# Side-chain swaps in a nanobody against MutS

A phenylalanine on a helix, directly beside an arginine, is the most distinctive residue of this site on the DNA mismatch repair protein MutS from an Erysipelotrichaceae bacterium. The binder was a 119-residue nanobody, numbered sequentially along its chain rather than by an antibody scheme.

Target sequence, possibly a single domain: MIETIDLHQLTRKEAEFVLNFRINAMPSSVREIVVIHGYHNGIKLRGYVRNVYAHPRVIQKIASTNPGETIFQLKK

Starting nanobody: EVQLLESGGGLVQPGGSLRLSCAASGRISNILIMAWFRQAPGKERELVSEILRNDMISYADSVKGRFTISRDNSKNTLYLQMNSLKPEDTAVYYCNALQSLGDYSVFYWGQGTLVTVSS

The predicted pose of the binder on its target:
């Protein structure tokens, strides 16, 4: 299963809280998250999502062909 | 702290409609997410729909086009309008909220309201 989370216009701290909550609440059947963070107006949020954010269930981050998105791959 | 109280569940025939409400009370500030989850017997809890502080809304694929989430900020109440109900929508529906306290966050669950769709 694939879920989508839209973080645009959130602060980095708010995005951290939202990501932690949603990933912790996701059932084991969810294996992929499309994280929407923005591109031009979201450069700091993009950098945070791609380079700083960490969660034990996130095993890989993939840069989407859409530059406003990052894909998180989750373990079960 | 925040209290969440769900209402509006019940027994309905297939094709029917129900409207769930979730009233939030207490110290309600900096709510980042209001959401509906559901858990059917023998299944894992799943996200049904959510509204984020940035007003973005999402729906599970299984309910798109049939369910509508909304909120009334003046009443601190979240709604879920459920139309064209099916037997597979039978579950306990939970209200959920994520609150920011600055350096920390806290989440809350309601006790749930049962929705039964049977012919």
């Amino acid at each position: 299963m694939i879920e989508t989370i839209d973080l645009h216009q959130l602060t980095r701290k708010e995005a951290e809280f939202v990501l932690n909550f949603r990933i912790n609440a996701m059932p084991s059947s969810v294996r992929e998250i499309v994280v929407i963070h923005g591109y031009h107006n979201g450069i700091k949020l993009r950098g945070y999502v791609r380079n700083v954010y960490a969660h034990p269930r996130v095993i890989q981050k993939i840069a989407s062909t859409n530059p406003g998105e990052t894909i998180f791959q989750l373990k079960k | 702290e925040v209290q969440l109280l769900e209402s509006g569940g019940g027994l309905v025939q297939p094709g029917g409609s129900l409207r769930l409400s979730c009233a939030a009370s207490g110290r309600i500030s900096n709510i980042l997410i209001m959401a509906w989850f559901r858990q059917a017997p023998g299944k894992e809890r799943e996200l049904v729909s959510e509204i984020l502080r940035n007003d973005m809304i999402s729906y599970a694929d299984s309910v798109k086009g049939r369910f509508t989430i909304s909120r009334d900020n003046s009443k601190n109440t979240l709604y879920l309008q459920m139309n064209s109900l099916k037997p597979e929508d039978t579950a306990v529906y939970y209200c959920n909220a994520l609150q920011s306290l600055g350096d920390y966050s806290v989440f809350y669950w309601g006790q749930g309201t049962l929705v039964t769709v049977s012919s």

All structures and effects described here are a model's predictions, plausible but untested by experiment. That phenylalanine is the target's F21, and its helical neighbours include K13, E14, F17, V18, R22 and A25. Nearby, E3 and D6 lie in strand, and L7 through L10 form a loop.

Each trial made one or two swaps in the incumbent, the best design up to that point. The first incumbent was the starting nanobody, which the model could not place reliably on the target.

## Trial 1: L to E at position 32, N to Y at position 96

Neither L32 in CDR1 nor N96 in CDR3 had dependable contacts. The predicted effect of swapping both was negative, and the pair was dropped. The variant also lacked a settled pose, leaving no structural explanation.

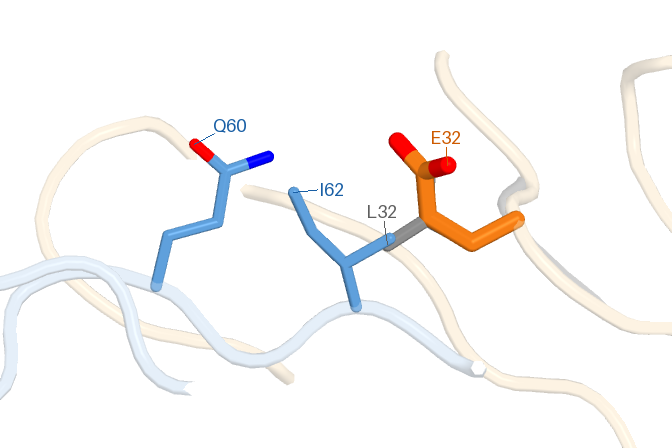
L to E at position 32 near target Q60 and I62, with the old binder laid onto the new pose, the old side chain gray, the new one orange and target residues blue. In every panel, a dashed line is a polar contact in that particular model; some don't hold up in repeat predictions, and the text doesn't count them.

## Trial 2: L to K at position 98

This swap put a positive charge in place of a CDR3 leucine with no known partners. The variant underperformed in silico and was discarded. Its placement was still too uncertain to suggest why.

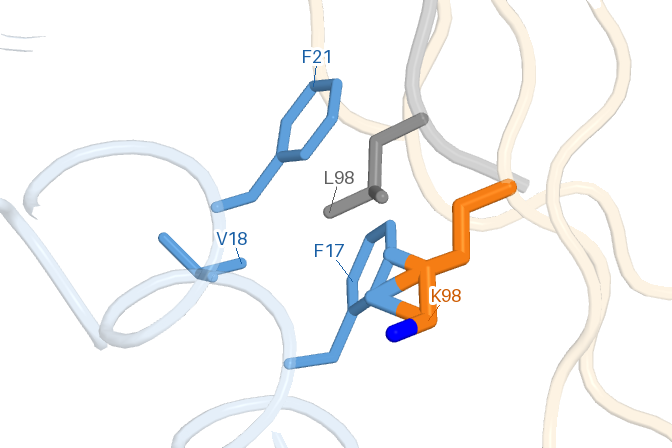
L to K at position 98, with target F17, V18 and F21.

## Trial 3: L to I at position 52

In CDR2, L52, likewise without reliable contacts, became its isomer. Predicted affinity was essentially unchanged, and the starting design stayed. Moving the side chain's branch point produced no trustworthy pose.

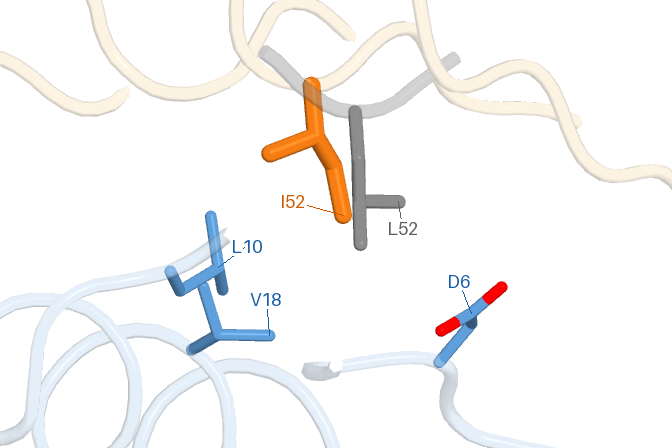
L to I at position 52, with target D6, L10 and V18.

## Trial 4: E to D at position 50

The CDR2 residue E50, with no assignable partners, was shortened by one methylene while keeping its charge. The result was a far better predicted binder and became the incumbent.

The nanobody now had a credible pose, in which D50 lay against the target's F21 and R22 and formed a salt bridge with R22. The shorter acid may have held its charge at a distance that let the surrounding surfaces meet.

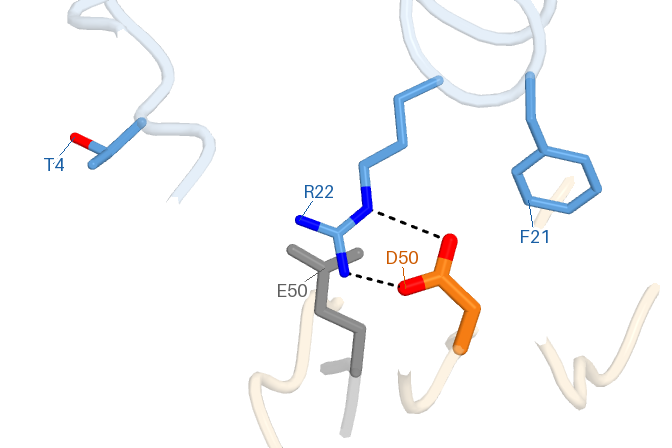
E to D at position 50, with target T4, F21 and R22.

## Trial 5: M to R at position 56

M56 in CDR2 rested on the target's D6 and H8. With arginine there, predicted affinity was higher, and the swap was carried forward. R56 gave up H8 but stayed against D6 and made a salt bridge to it. Pairing that acid with a positive charge probably helped, at least in this version of the binder.

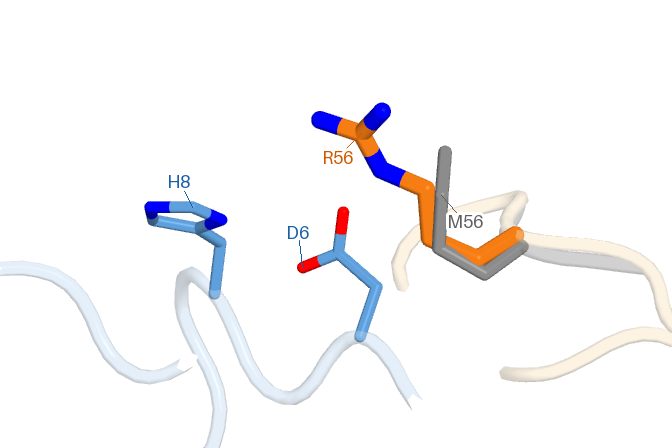
M to R at position 56, with target D6 and H8.

## Trial 6: D to W at position 50, S to F at position 100

D50 touched the target's F21 and paired with R22, while S100 in CDR3 touched F17. The doubly aromatic variant underperformed badly in silico and was set aside.

W50 spread over I5, V18, F21 and R22, and F100 over K13, E14 and F17, but the R22 salt bridge was gone. The binder's N54 also lost its hydrogen bond to the D6 backbone, and its L32 left F17. The extra bulk apparently could not repay these losses, though neither swap can be blamed alone.

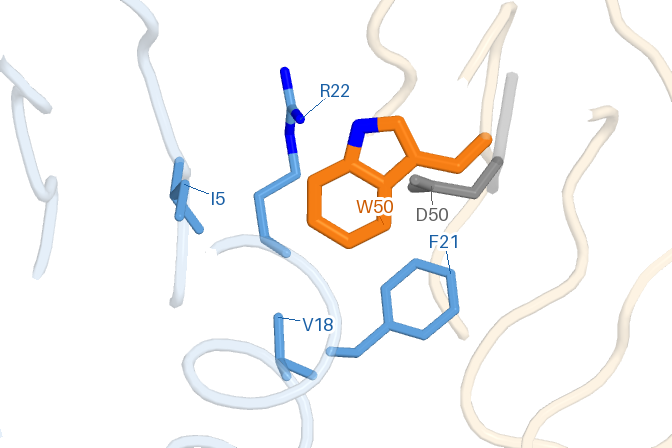
D to W at position 50, with target I5, V18, F21 and R22.

## Trial 7: L to S at position 32

The binder's L32 nestled against E14, F17 and V18 on the target helix. Serine made a much poorer predicted binder, so leucine stayed. S32 hydrogen-bonded to E14 but no longer covered F17 or V18. A small polar group was probably a poor trade for burying that greasy patch.

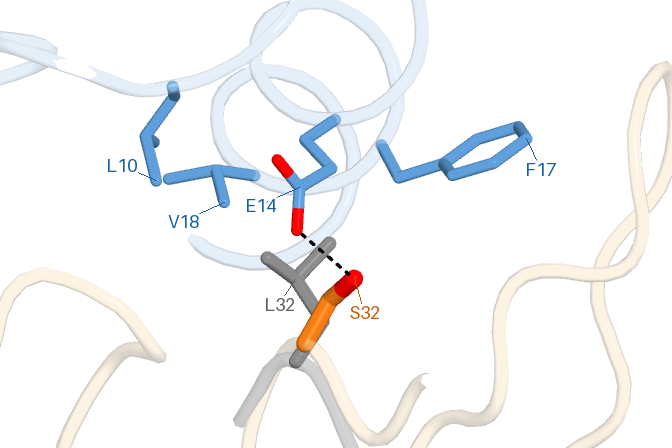
L to S at position 32, with target L10, E14, F17 and V18.

## Trial 8: N to F at position 54

N54 in CDR2 hydrogen-bonded to the backbone of the target's D6 and H8 and leaned on L10. The predicted effect of phenylalanine was negative, and it was not kept. F54 lay against Q9 and L10, but its ring could not make those bonds. The binder's R56 picked up bonds to the same backbone positions, perhaps softening the loss.

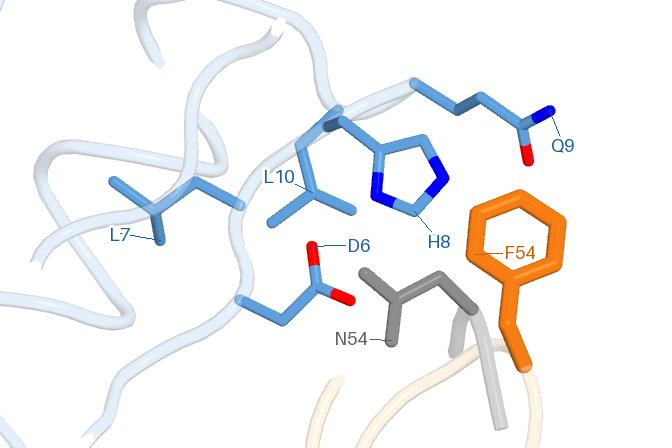
N to F at position 54, with the target stretch from D6 to L10.

## Trial 9: L to A at position 32

L32, still seated on the target's E14, F17 and V18, was cut back to a methyl group. Predicted affinity was far lower, and the incumbent held. A32 only grazed E14 and V18, and new contacts from the binder's R53 to L10 and E14 did not compensate. Together with serine, this suggested that the position needed nonpolar bulk.

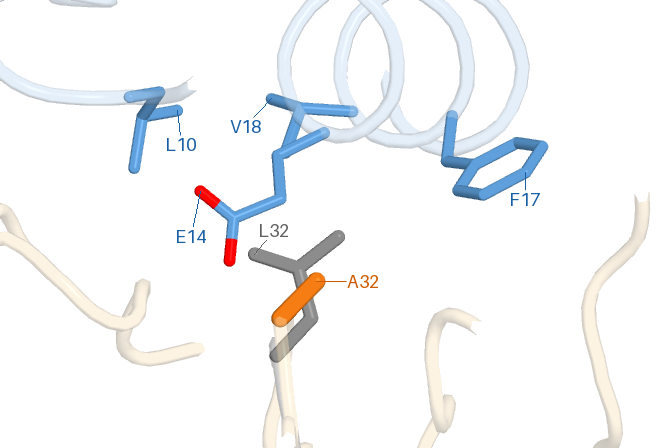
L to A at position 32, with target L10, E14, F17 and V18.

## Trial 10: F to N at position 107

F107 in CDR3 sat against the target's F21. The asparagine variant outperformed the incumbent in silico and replaced it. N107 hardly reached F21, and the binder's D50 lost contact with that ring too. These contacts did not explain the gain.

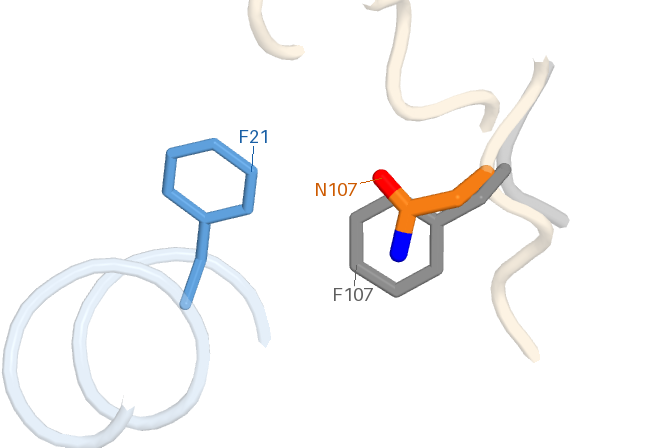
F to N at position 107, with target F21.

## Trial 11: N to Q at position 107

N107, which only brushed the target's F21, was lengthened by a methylene. The predicted effect was neutral, so asparagine remained. Q107 did settle against F21, which suggested that touching the ring from this position was worth little.

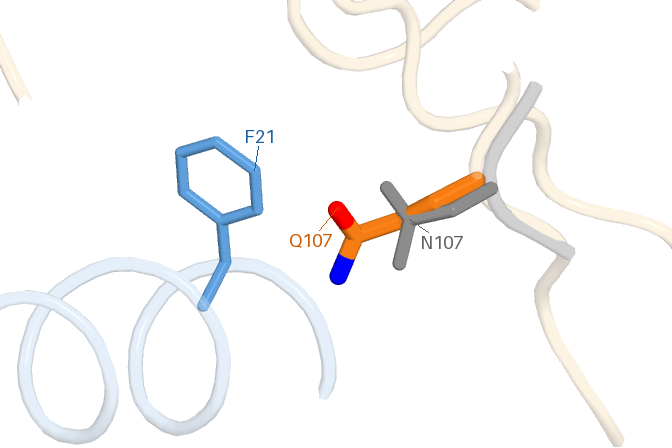
N to Q at position 107, with target F21.

## Trial 12: S to G at position 58, S to I at position 105

S58 in CDR2 skimmed the target's R22, and S105 in CDR3 touched F17. Together the swaps had a strongly negative predicted effect and were abandoned.

G58 and I105 kept the same partners, while the binder's S100 lost F17 and its D50 regained F21. Glycine may have loosened the backbone, or isoleucine crowded CDR3, but these modest contact changes did not account for so large a drop.

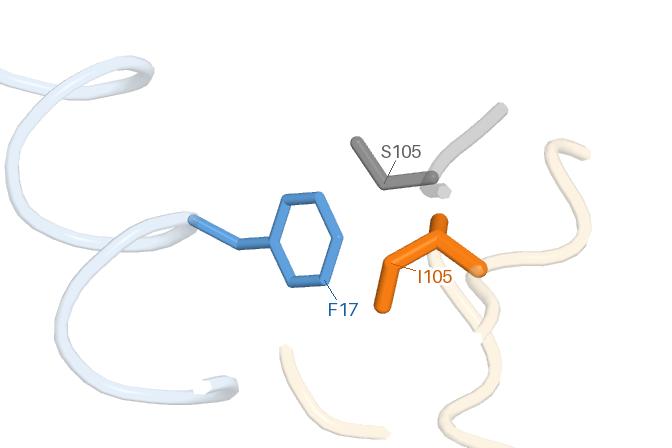
S to I at position 105, with target F17.

## Trial 13: L to P at position 52, S to M at position 100

L52 lay on the target's V18 and R22, and S100 touched only F17. The double swap gave a better predicted binder, and both changes passed into the incumbent.

P52 made only glancing contact with V18 and R22, whereas M100 stretched across K13, E14 and F17. Elsewhere in the binder, D50 met F21, S58 closed on R22, and R56 gained a backbone hydrogen bond with R22. Proline may have reseated CDR2 while methionine covered more helix, but their contributions could not be separated.

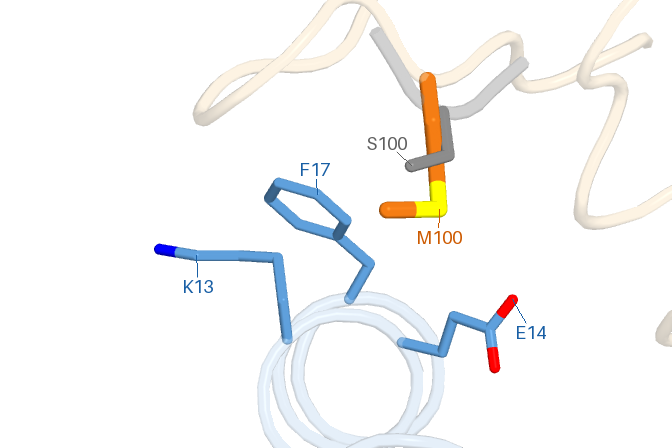
S to M at position 100, with target K13, E14 and F17.

## Trial 14: N to Y at position 96, M to L at position 100

N96 was just within reach of the target's F21, and M100 covered K13, E14 and F17. The variant performed about level with the incumbent in silico and was not adopted.

Y96 pressed against F21, and L100 kept methionine's partners. The binder's D103 gained a salt bridge with K13, while its A35 lost F21. The gains and losses may simply have cancelled.

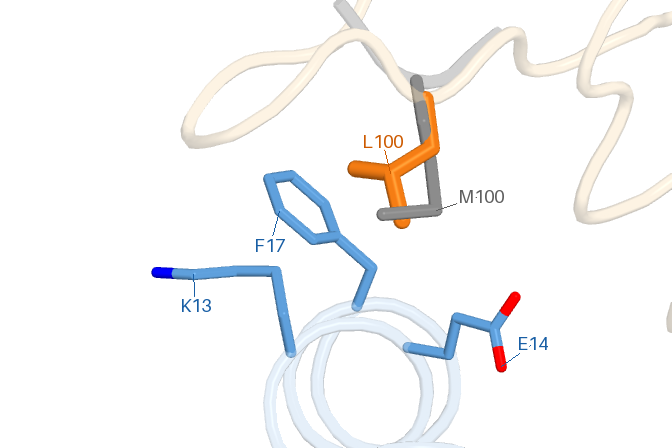
M to L at position 100, with target K13, E14 and F17.

## Trial 15: N to S at position 54

N54 still held the target's backbone at D6 and H8 and touched L10. With serine, predicted affinity was much lower, so asparagine was retained.

S54 scarcely met D6 and H8. The neighbouring binder residue R53 lost both its hydrogen bond to the Q9 backbone and its contact with E14. Polarity alone seemed insufficient, and the amide's reach and paired donor and acceptor probably mattered.

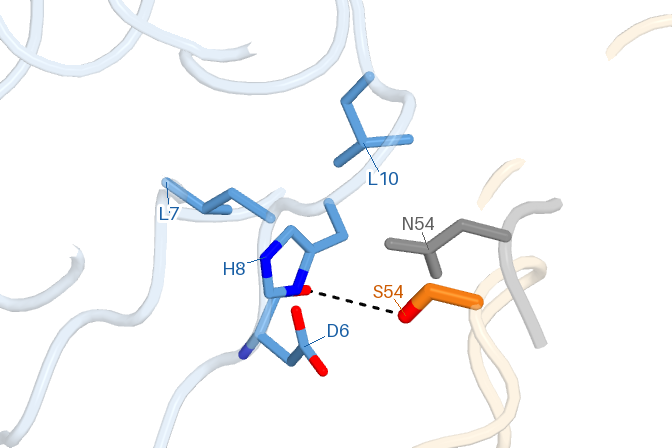
N to S at position 54, with target D6, L7, H8 and L10.

## Trial 16: I to T at position 33

I33 in CDR1 bridged the target's V18 and F21. The threonine variant was a far poorer predicted binder and went no further.

T33 kept F21 but lost V18. The binder's L32 also left V18, and the salt bridge from its D50 to R22 broke. Despite new contacts elsewhere, a smaller, more polar residue appeared to unsettle the centre of the interface.

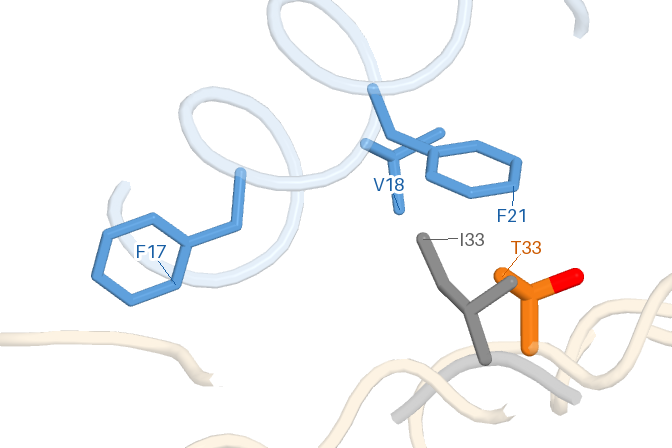
I to T at position 33, with target F17, V18 and F21.

## Trial 17: N to L at position 54, S to Y at position 105

N54 bonded to the target backbone at D6 and H8, and S105 touched F17. The predicted effect of the pair was sharply negative, and the incumbent stood. The model could no longer place the nanobody reliably. Leucine's inability to replace the amide's hydrogen bonds was a plausible cause, although tyrosine may have contributed.

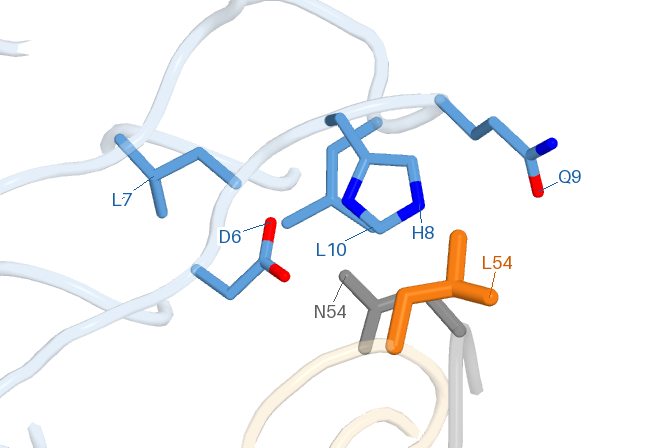
N to L at position 54, with the target stretch from D6 to L10.

## Trial 18: L to F at position 32, S to A at position 58

L32 covered the target's E14, F17 and V18, and S58 rested on R22. This variant underperformed in silico, and neither swap was kept.

F32 added L10 to leucine's partners and A58 stayed on R22, but the binder's R53 no longer lay against E14. The ring may have crowded R53, though the missing hydroxyl at position 58 could also have mattered.

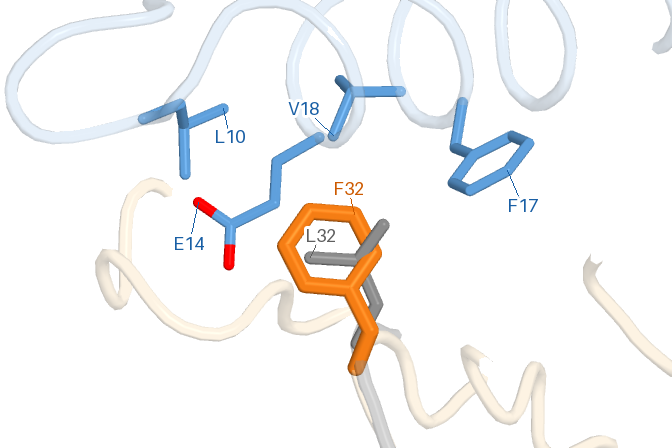
L to F at position 32, with target L10, E14, F17 and V18.

## Trial 19: R to M at position 56

R56 formed a salt bridge with the target's D6 and a backbone hydrogen bond with R22. Restoring methionine left predicted affinity about the same, so arginine stayed.

M56 lost the salt bridge but touched D6 and H8 and kept the backbone bond. The charge that had seemed useful earlier was apparently dispensable here, perhaps because the intervening swaps had secured CDR2 in other ways.

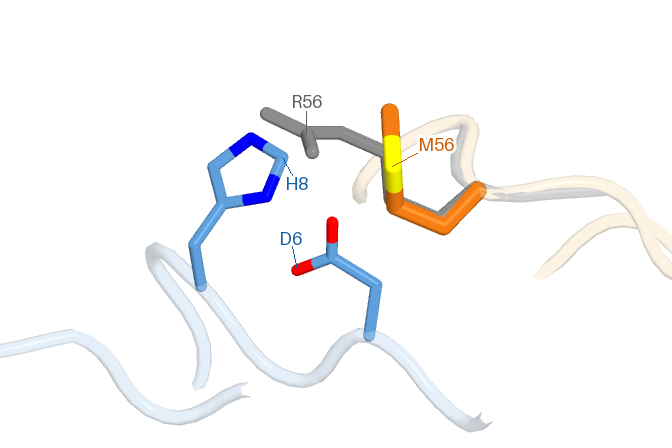
R to M at position 56, with target D6 and H8.

## The resulting design

The best design was the incumbent from trial 13. It carried E to D at position 50, L to P at position 52, M to R at position 56, S to M at position 100 and F to N at position 107. It was a far better predicted binder than the start, with a confidently modelled interface.

Final nanobody: EVQLLESGGGLVQPGGSLRLSCAASGRISNILIMAWFRQAPGKERELVSDIPRNDRISYADSVKGRFTISRDNSKNTLYLQMNSLKPEDTAVYYCNALQMLGDYSVNYWGQGTLVTVSS

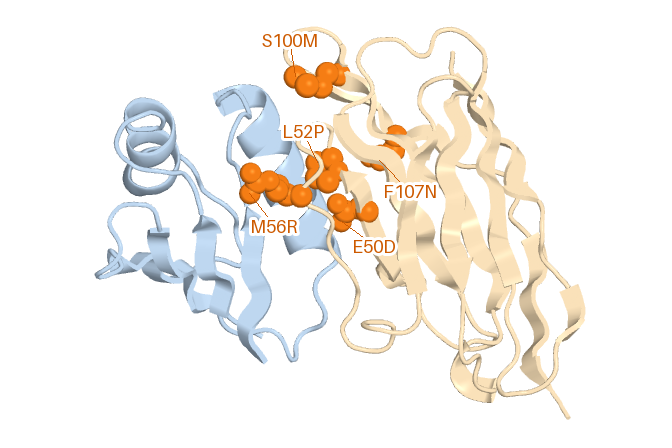
The whole final complex, with the target pale blue, the binder pale orange and the side chains that differ from the start as orange spheres.

## What this target wants from a binder

The predictions favored nonpolar cover for the target's F17, V18 and F21. Leucine at binder position 32 and isoleucine at 33 supplied it, and smaller replacements were very costly. The binder's A35, F37 and L47 also met F21, but were never varied. Methionine at 100 spanned K13, E14 and F17, and leucine appeared to serve too, although both were tried only alongside other swaps.

Around that patch, the predictions favored precisely placed polar groups: aspartate rather than glutamate at binder position 50 for the target's R22, and asparagine at 54 for the backbone of D6 and H8. Arginine at 56 suited D6, but methionine eventually matched it, and an amide was preferred to phenylalanine at 107. Modelled salt bridges from the binder's R53 to E14 and K64 to E3 were not tested directly.

The predictions argued against shrinking positions 32 and 33, replacing N54, or giving up the R22 salt bridge for bulk. Aromatic side chains often touched more of the target, yet no variant that introduced one improved predicted affinity.